Interface edits in a minibinder against a PadR domain protein

The target is the transcription regulator PadR N-terminal domain-containing protein from Bacillota.

Target sequence: MDTIPLSYANFLILWVLQTPSHGYEIMKNITEKTKKNVTIGPATIYRSLSYYQENGYIDLISEMDNKKKYKLTASGKELLNKQIEFLTLLYDMTEQERK

Starting minibinder: MSKKNLSKKEREKELKKGLKKLNKMMDKFLKDLDKANAEDFDDLESRLQDIFEKIAKLEEKFGEDNEDIQKKQQKLLDLIELMDEKIKNN

Computed backbone of the complex, before any changes:
């Protein structure tokens, strides 16, 4: 079982996979949703997907013409929620200093 | 021995060959996208995924910080945007 915190790349890939996606769609969505502040290259995306699949955090749900589509498993959703809780903690910590 | 222990000159030649193939794939994609109908979109998406995979292989072998490969990654993002626009207009 993986421990928090996830890297930015691993977090964003997991977060995008709340909507079942292909590899190139993951790159597209990360770039768009971060307003081009983050672009994660194809090799990093494939390494993260392989890791998540081997450890049961995502499943392959379709494959047509080598166009593999992935979705989160229950364990993947749990890991994502733990990371979001950690990010919330960090945000709250910085807000306390502003006051 | 495998090609994994290529000399510097051989690595540069292999990279140049891979970038040239990427250019051909991207140029053909653009030409075919311009002529595309709704029936062509599944094939075109598959080819975007093929380009994505080729870039991943080059990044793995030659580094994600290679400027020439990064230019191809950016061009792939541009092609994805053009594909989205074509789909929206059909």
């Amino acid at each position: 079982m993986d421990t928090i915190p996830l890297s930015y790349a691993n977090f964003l890939i997991l977060w995008v996979l709340q909507t079942p996606s292909h590899g190139y769609e993951i790159m597209k969505n990360i770039t768009e949703k971060t307003k081009k502040n983050v672009t994660i290259g194809p090799a990093t995306i494939y390494r993260s997907l392989s890791y998540y699949q081997e450890n049961g955090y995502i499943d392959l749900i379709s494959e047509m013409d080598n166009k593999k589509k992935y979705k989160l498993t229950a364990s993947g959703k749990e890991l994502l929620n733990k990371q979001i809780e950690f990010l919330t903690l960090l945000y709250d910590m910085t807000e306390q200093e502003r006051k | 021995m495998s090609k994994k222990n290529l000399s510097k000159k051989e690595r540069e030649k292999e990279l140049k060959k891979g970038l040239k193939k990427l250019n051909k794939m991207m140029d053909k994609f653009l030409k075919d996208l311009d002529k595309a109908n709704a029936e062509d979109f599944d094939d075109l998406e598959s080819r975007l995924q093929d380009i994505f995979e080729k870039i991943a292989k080059l990044e793995e072998k030659f580094g994600e910080d290679n400027e020439d490969i990064q230019k191809k990654q950016q061009k792939l993002l541009d092609l994805i945007e053009l594909m989205d626009e074509k789909i929206k207009n059909n």

All structures and binding effects described here are predictions, and none has been measured.

1. The first mutant applies S46E, I80V and D84T to the starting design, the initial parent. Binder Ser46 on helix 2 grazes target Asp65, while Ile80 on helix 3 rests on target Tyr24 and Lys28. Binder Asp84 forms a salt bridge with that lysine, close to the like charge of target Glu32. Predicted affinity falls, and the parent stays. The binder sits differently, with Val80 against target Pro42, Ala43 and Tyr46 and Thr84 against target Arg47. Weaker anchoring around Lys28 may allow the shift, though no single edit can be blamed.

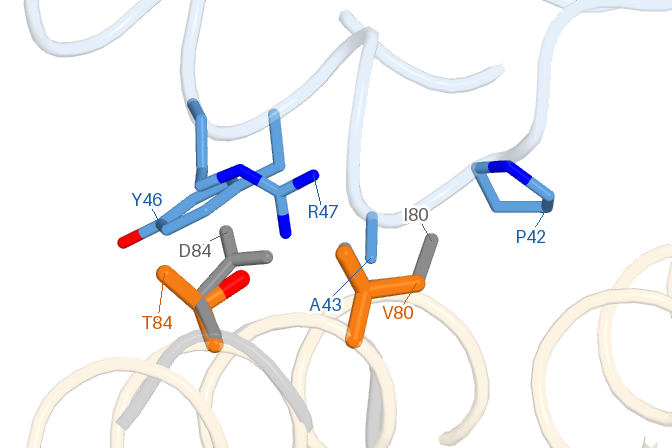
I80V and D84T near target Pro42, Ala43, Tyr46 and Arg47, with the old binder laid onto the new pose (old side chains gray, new ones orange, target residues blue). Throughout, dashed lines are the polar contacts of just the one model drawn; the text counts only contacts that most of the models share.

2. This mutant combines E53M, E60K and I80M. On binder helix 2, Glu53 lies against target Tyr46 and hydrogen-bonds to it, and Glu60 brushes target Ala43. Binder Ile80 meets target Tyr24 and Lys28. The set is computed to be strongly unfavorable and is dropped. Met80 adds target Met27, but Met53 hardly reaches the tyrosine and Lys60 has no stable partner. Binder Gln49 also loses its hydrogen bond to the target Tyr24 backbone. The lost polar contacts may outweigh the added packing.

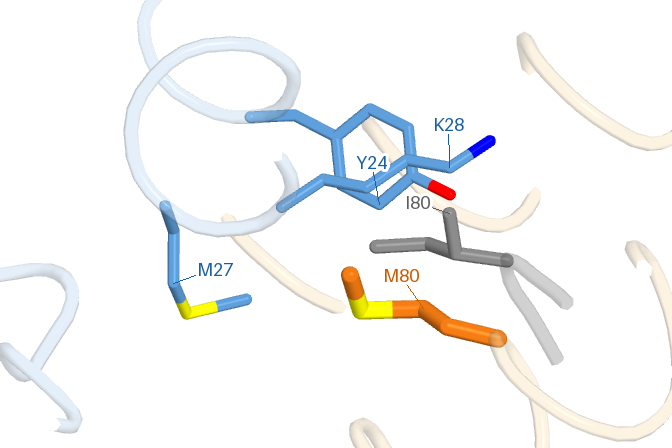
I80M beside target Tyr24, Met27 and Lys28.

3. The edits are Q49S, L77I and D84Y. Binder Gln49 on helix 2 hydrogen-bonds to target Tyr46 and the Tyr24 backbone. On helix 3, Leu77 touches target Met27 and Asp84 pairs with target Lys28. The mutant is far inferior by the score and has no reliable placement on the target. Disrupting polar anchors on both helices at once is a plausible cause.

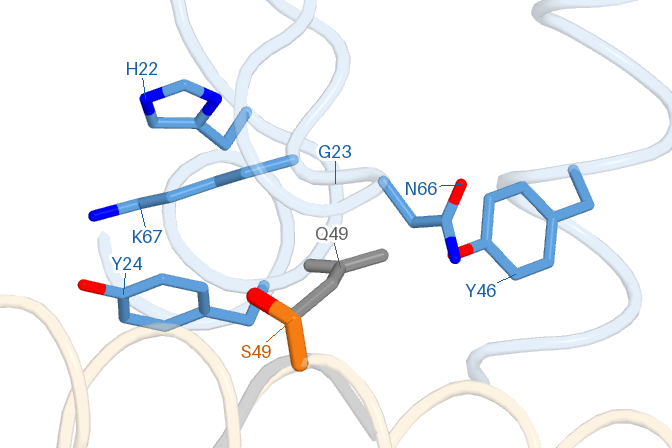
Q49S overlaid on the parent's pose, near target Tyr24, Tyr46 and Lys67.

4. Q73M changes a helix 3 glutamine that leans on target Pro42. Predicted affinity falls, so the parent is kept. Met73 reaches target Met27, Thr39 and Gly41 as well as Pro42, while binder Gln49 loses its bond to the target Tyr24 backbone. The methionine may nudge the binder, gaining local contact at a cost elsewhere.

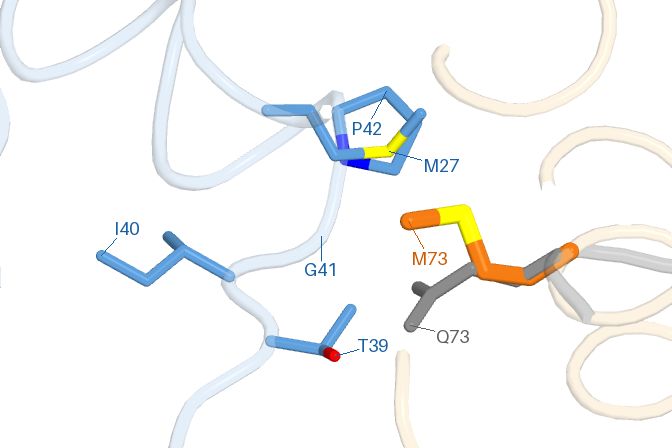
Q73M among target Met27, Thr39, Gly41 and Pro42.

5. Q49F replaces the glutamine that hydrogen-bonds to target Tyr46 and the Tyr24 backbone. Predicted affinity rises, and the mutant becomes the parent. Phe49 nestles among target His22, Tyr24, Asn66 and Lys67. Elsewhere, binder Glu45 and Glu81 gain salt bridges to target Lys28 and Lys36, respectively. Aromatic rings and a lysine's hydrocarbon stem offer a good surface for a phenyl ring, which probably more than repays the lost hydrogen bonds.

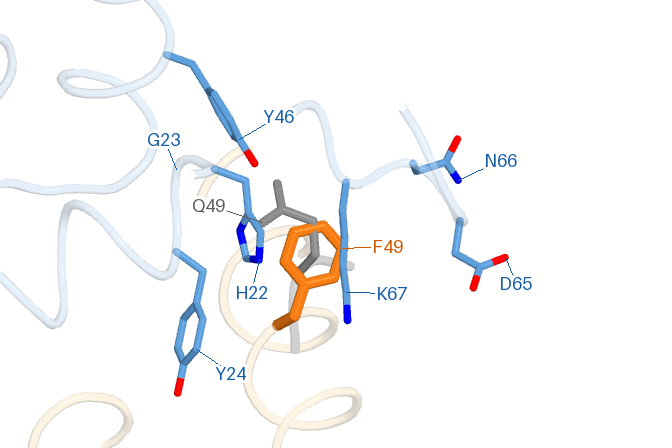
Q49F with target His22, Tyr24, Asn66 and Lys67.

6. L48Y, E53Y and E81M come together. On binder helix 2, Leu48 contacts target Tyr24 and Glu53 bonds to target Tyr46. Glu81 on helix 3 pairs with target Lys36. The combination is computed to be highly unfavorable, and no dependable complex emerges. The new tyrosines may crowd those of the target, and methionine cannot keep the salt bridge, but these effects cannot be separated.

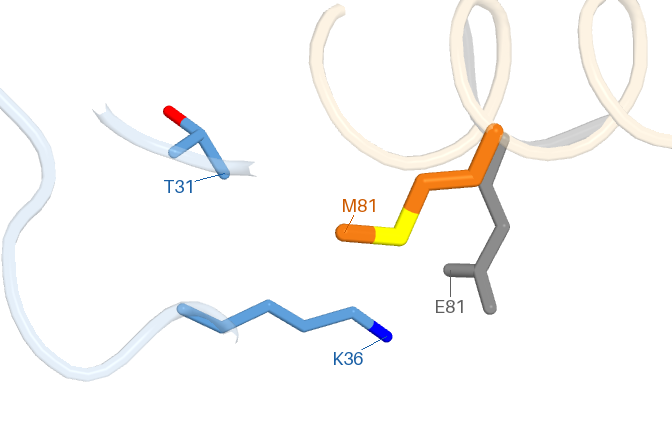
E81M laid onto the parent's pose, beside target Thr31 and Lys36.

7. This mutant carries F49Y, E64V and L77T. Binder Phe49 sits by target His22, Tyr24, Asn66 and Lys67, and Leu77 rests on target Met27 and Thr39. Glu64, in a binder loop, touches target Ala43, hydrogen-bonds to Thr44 and pairs with Arg47. Predicted affinity is about unchanged, and the parent stays. Tyr49 keeps similar packing and bonds to the target Asn66 backbone, Val64 only skims the old partners, and Thr77 moves to target Thr31. Binder Asp78 gains a salt bridge to target Lys36. Gains and losses may cancel.

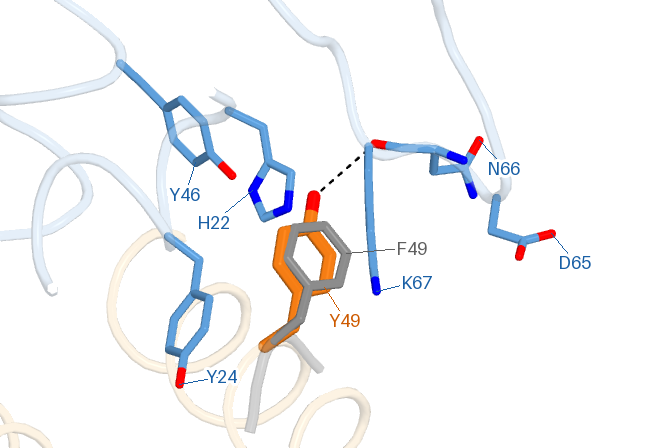
F49Y with target His22, Tyr24, Asn66 and Lys67.

8. L77F enlarges the helix 3 leucine that lies on target Met27 and Thr39. By the score, the mutant is inferior to the parent. Phe77 touches the same residues, so the contacts do not explain the result.

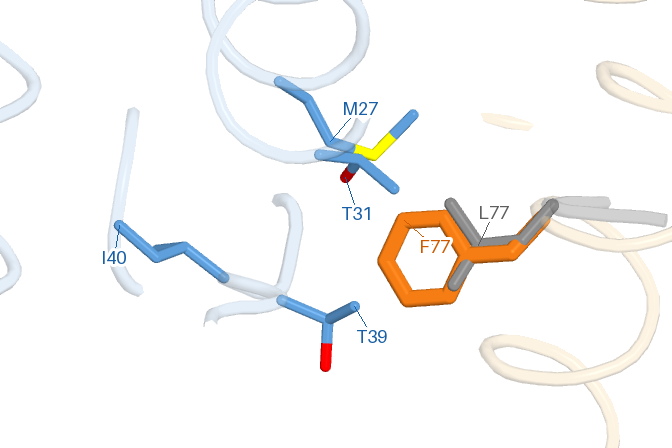
L77F near target Met27, Thr31 and Thr39.

9. F49R replaces the ring held among target His22, Tyr24, Asn66 and Lys67. Predicted affinity falls sharply, and the binder's position becomes uncertain. Arginine probably gives up the ring's fit while bringing a positive charge close to target Lys67.

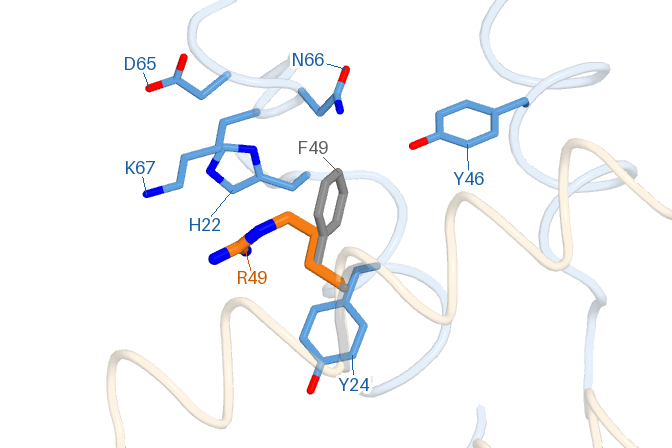
F49R with target His22, Tyr24, Asn66 and Lys67.

10. A56S adds a hydroxyl to the helix 2 alanine that faces target Pro42 and Tyr46. This edit is computed to be strongly unfavorable and leaves no trustworthy binding arrangement. The methyl group likely fills a snug, nonpolar space where a hydroxyl would shed water without finding a partner.

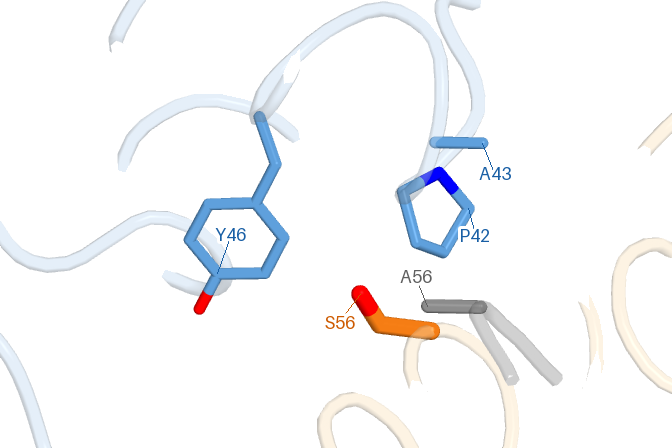
A56S beside target Pro42, Ala43 and Tyr46.

11. The edits are I55V, A56L and I80W. Binder Ile55 and Ala56 both meet target Pro42, the alanine also touches target Tyr46, and Ile80 lies on target Tyr24 and Lys28. The mutant is far inferior by the score and cannot be placed reliably. Extra bulk at position 56 or 80 could hold the helices off the target, though neither edit is isolated.

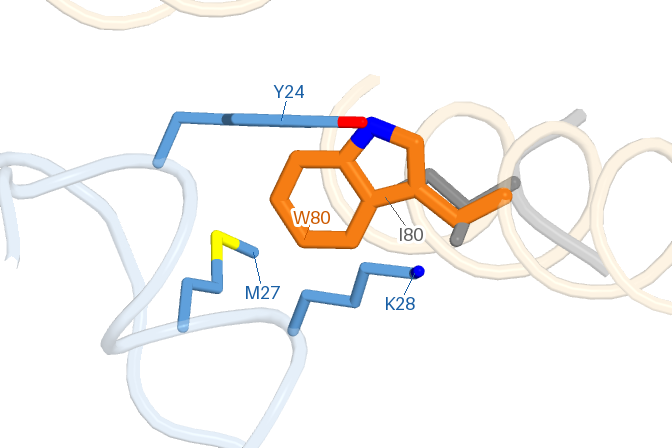
I80W near target Tyr24, Met27 and Lys28.

12. This mutant combines S2N, L48I and E53D. Binder Ser2 on helix 1 has no lasting target contact, Leu48 touches target Tyr24, and Glu53 bonds to target Tyr46. It is superior by the score, and all three edits pass into the parent. Asn2 remains without a partner, while Ile48 and Asp53 keep the old contacts. Binder Glu45 switches its salt bridge from target Lys28 to Lys67, which also gains a hydrogen bond with the binder Asp42 backbone. Helix 3 loses some packing. Helix 2 may be seated better, but the responsible edit is unknown.

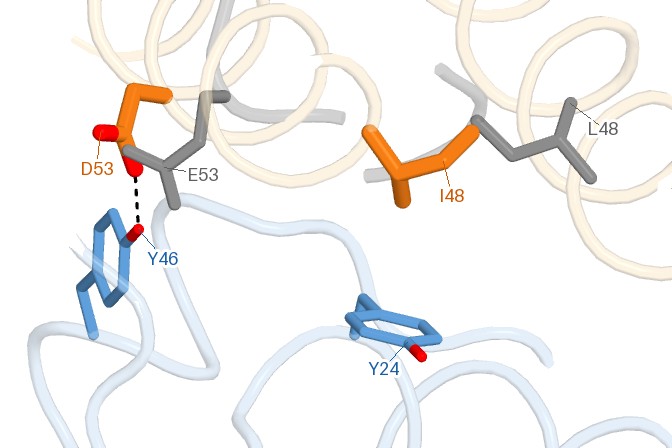
E53D and L48I with target Tyr24 and Tyr46.

13. E45Y changes a helix 2 glutamate that hydrogen-bonds to target Tyr24 and pairs with Lys67, lying against both and near the like charge of target Glu25. Predicted affinity falls steeply, with no well-defined complex. Losing the salt bridge and accommodating a ring probably cost more than any relief from repulsion.

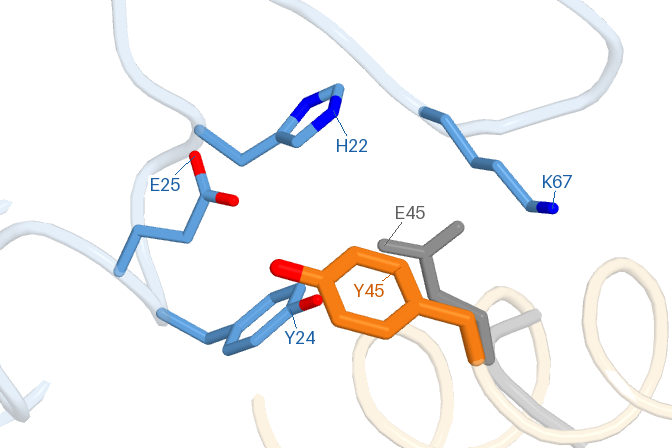
E45Y superimposed on the parent's pose, near target His22, Tyr24, Glu25 and Lys67.

14. E60D, Q73N and L76F are applied together. Binder Glu60 grazes target Ala43. On helix 3, Gln73 contacts target Met27, Thr39 and Pro42, and Leu76 rests on the same methionine. The set is computed to be favorable and becomes the parent. Asp60 forms a salt bridge with target Arg47, Asn73 and Phe76 both lie on target Met27, and binder Ile80 regains target Lys28. The new charge pair and an aromatic ring against methionine may both help, though their shares are unresolved.

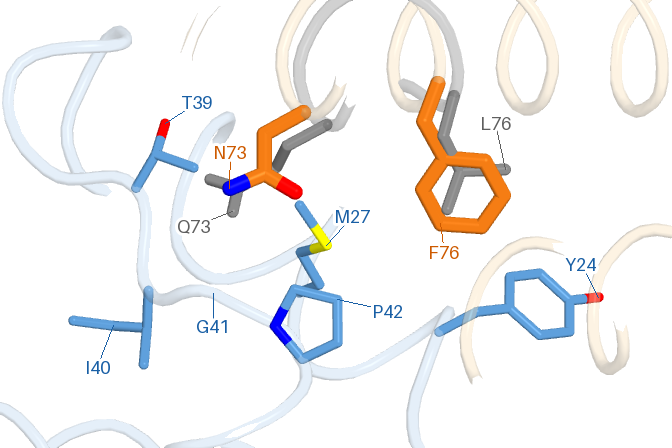
Q73N and L76F near target Met27, Thr39 and Pro42.

15. This mutant carries F52Q, E59L and N73Y. On binder helix 2, Phe52 is surrounded by target Gly23, Tyr24, Met27, Pro42, Ile45 and Tyr46, while Glu59 touches target Gly41 and bonds to the Ala43 backbone. Binder Asn73 meets target Met27. By the score the mutant is far inferior, and its docking is unresolved. A polar amide in the largely hydrophobic pocket and the loss of the backbone bond are both likely liabilities.

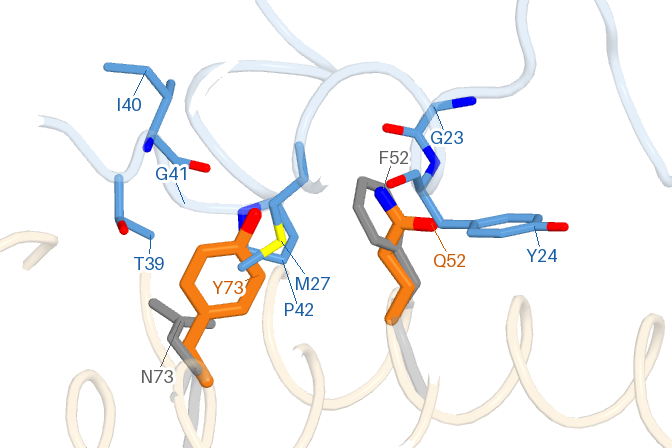
F52Q and N73Y laid onto the parent's pose, near target Tyr24, Met27, Thr39 and Pro42.

16. The edits are S46Y, F52T and N73I. Binder Ser46 brushes target Lys67, Phe52 fills the pocket between target Tyr24, Met27, Pro42 and Tyr46, and Asn73 touches that methionine. Predicted affinity falls a long way, and no reliable pose is found. Threonine is probably too small for the pocket, although the other edits may contribute.

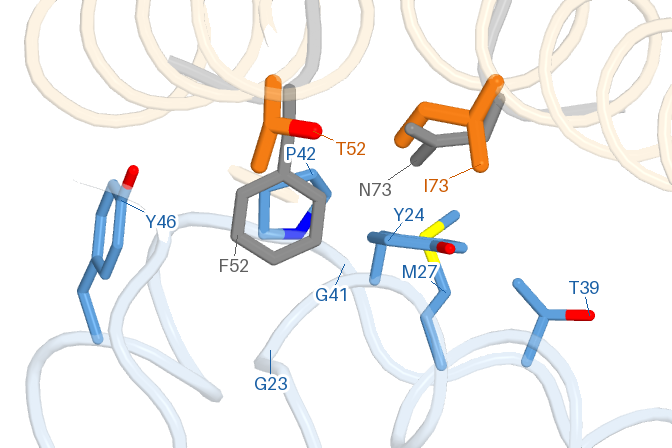
F52T and N73I overlaid on the parent's pose, near target Tyr24, Met27, Pro42 and Tyr46.

17. E45K, F49E and F52H all lie on helix 2. Binder Glu45 engages target Tyr24 and Lys67, Phe49 covers both of these and target His22, and Phe52 occupies the neighboring pocket. The combination is computed to be very unfavorable, with no credible placement, so the parent stands. Lys45 could repel target Lys67, while Glu49 and His52 likely weaken hydrophobic packing.

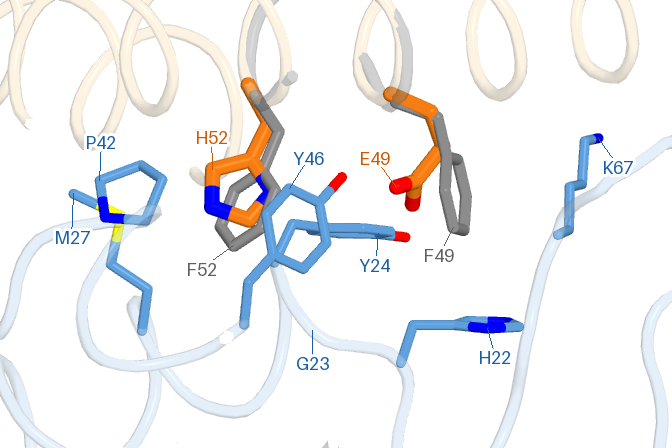
F52H and F49E laid onto the parent's pose, near target His22, Tyr24, Met27, Tyr46 and Lys67.

The best design overall is mutant 14, which carries S2N, L48I, Q49F, E53D, E60D, Q73N and L76F. Its predicted affinity is far above that of the starting design, and its interface is modelled with confidence.

Final sequence: MNKKNLSKKEREKELKKGLKKLNKMMDKFLKDLDKANAEDFDDLESRIFDIFDKIAKLEDKFGEDNEDIQKKNQKFLDLIELMDEKIKNN

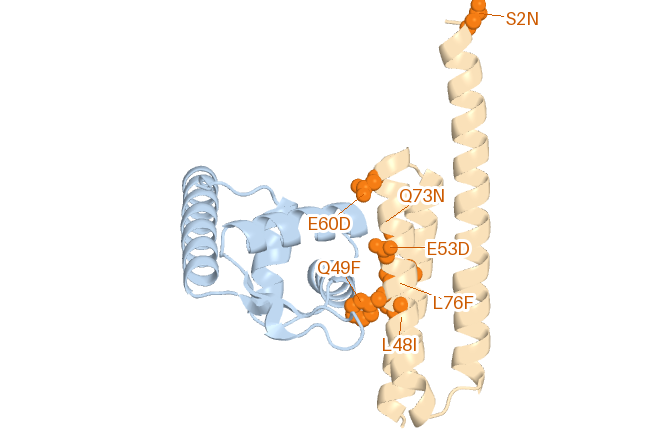
The whole final complex, with the target pale blue, the binder pale orange and side chains that differ from the start as orange spheres.

The predictions favor a hydrophobic face on binder helix 2. Position 49 does best with an aromatic ring against target His22, Tyr24 and Lys67, and position 56 suits a small, nonpolar alanine against target Pro42 and Tyr46. Binder Phe52 fills the central pocket, flanked by Ile48 and Ile55, although its importance is inferred from its contacts and from combined edits. On helix 3, Phe76, Leu77 and Ile80 cover the target surface around Tyr24, Met27 and Lys28.

Around this core, the favored design sets acidic side chains opposite the target's basic ones: binder Glu45 with target Lys67, Asp60 and Glu64 with target Arg47, and Asp84 with target Lys28. Single edits argue against tyrosine at binder position 45, arginine at 49, serine at 56, methionine at 73 and phenylalanine at 77. Combined edits also suggest avoiding smaller, more polar residues at 52 and added bulk at 56 or 80.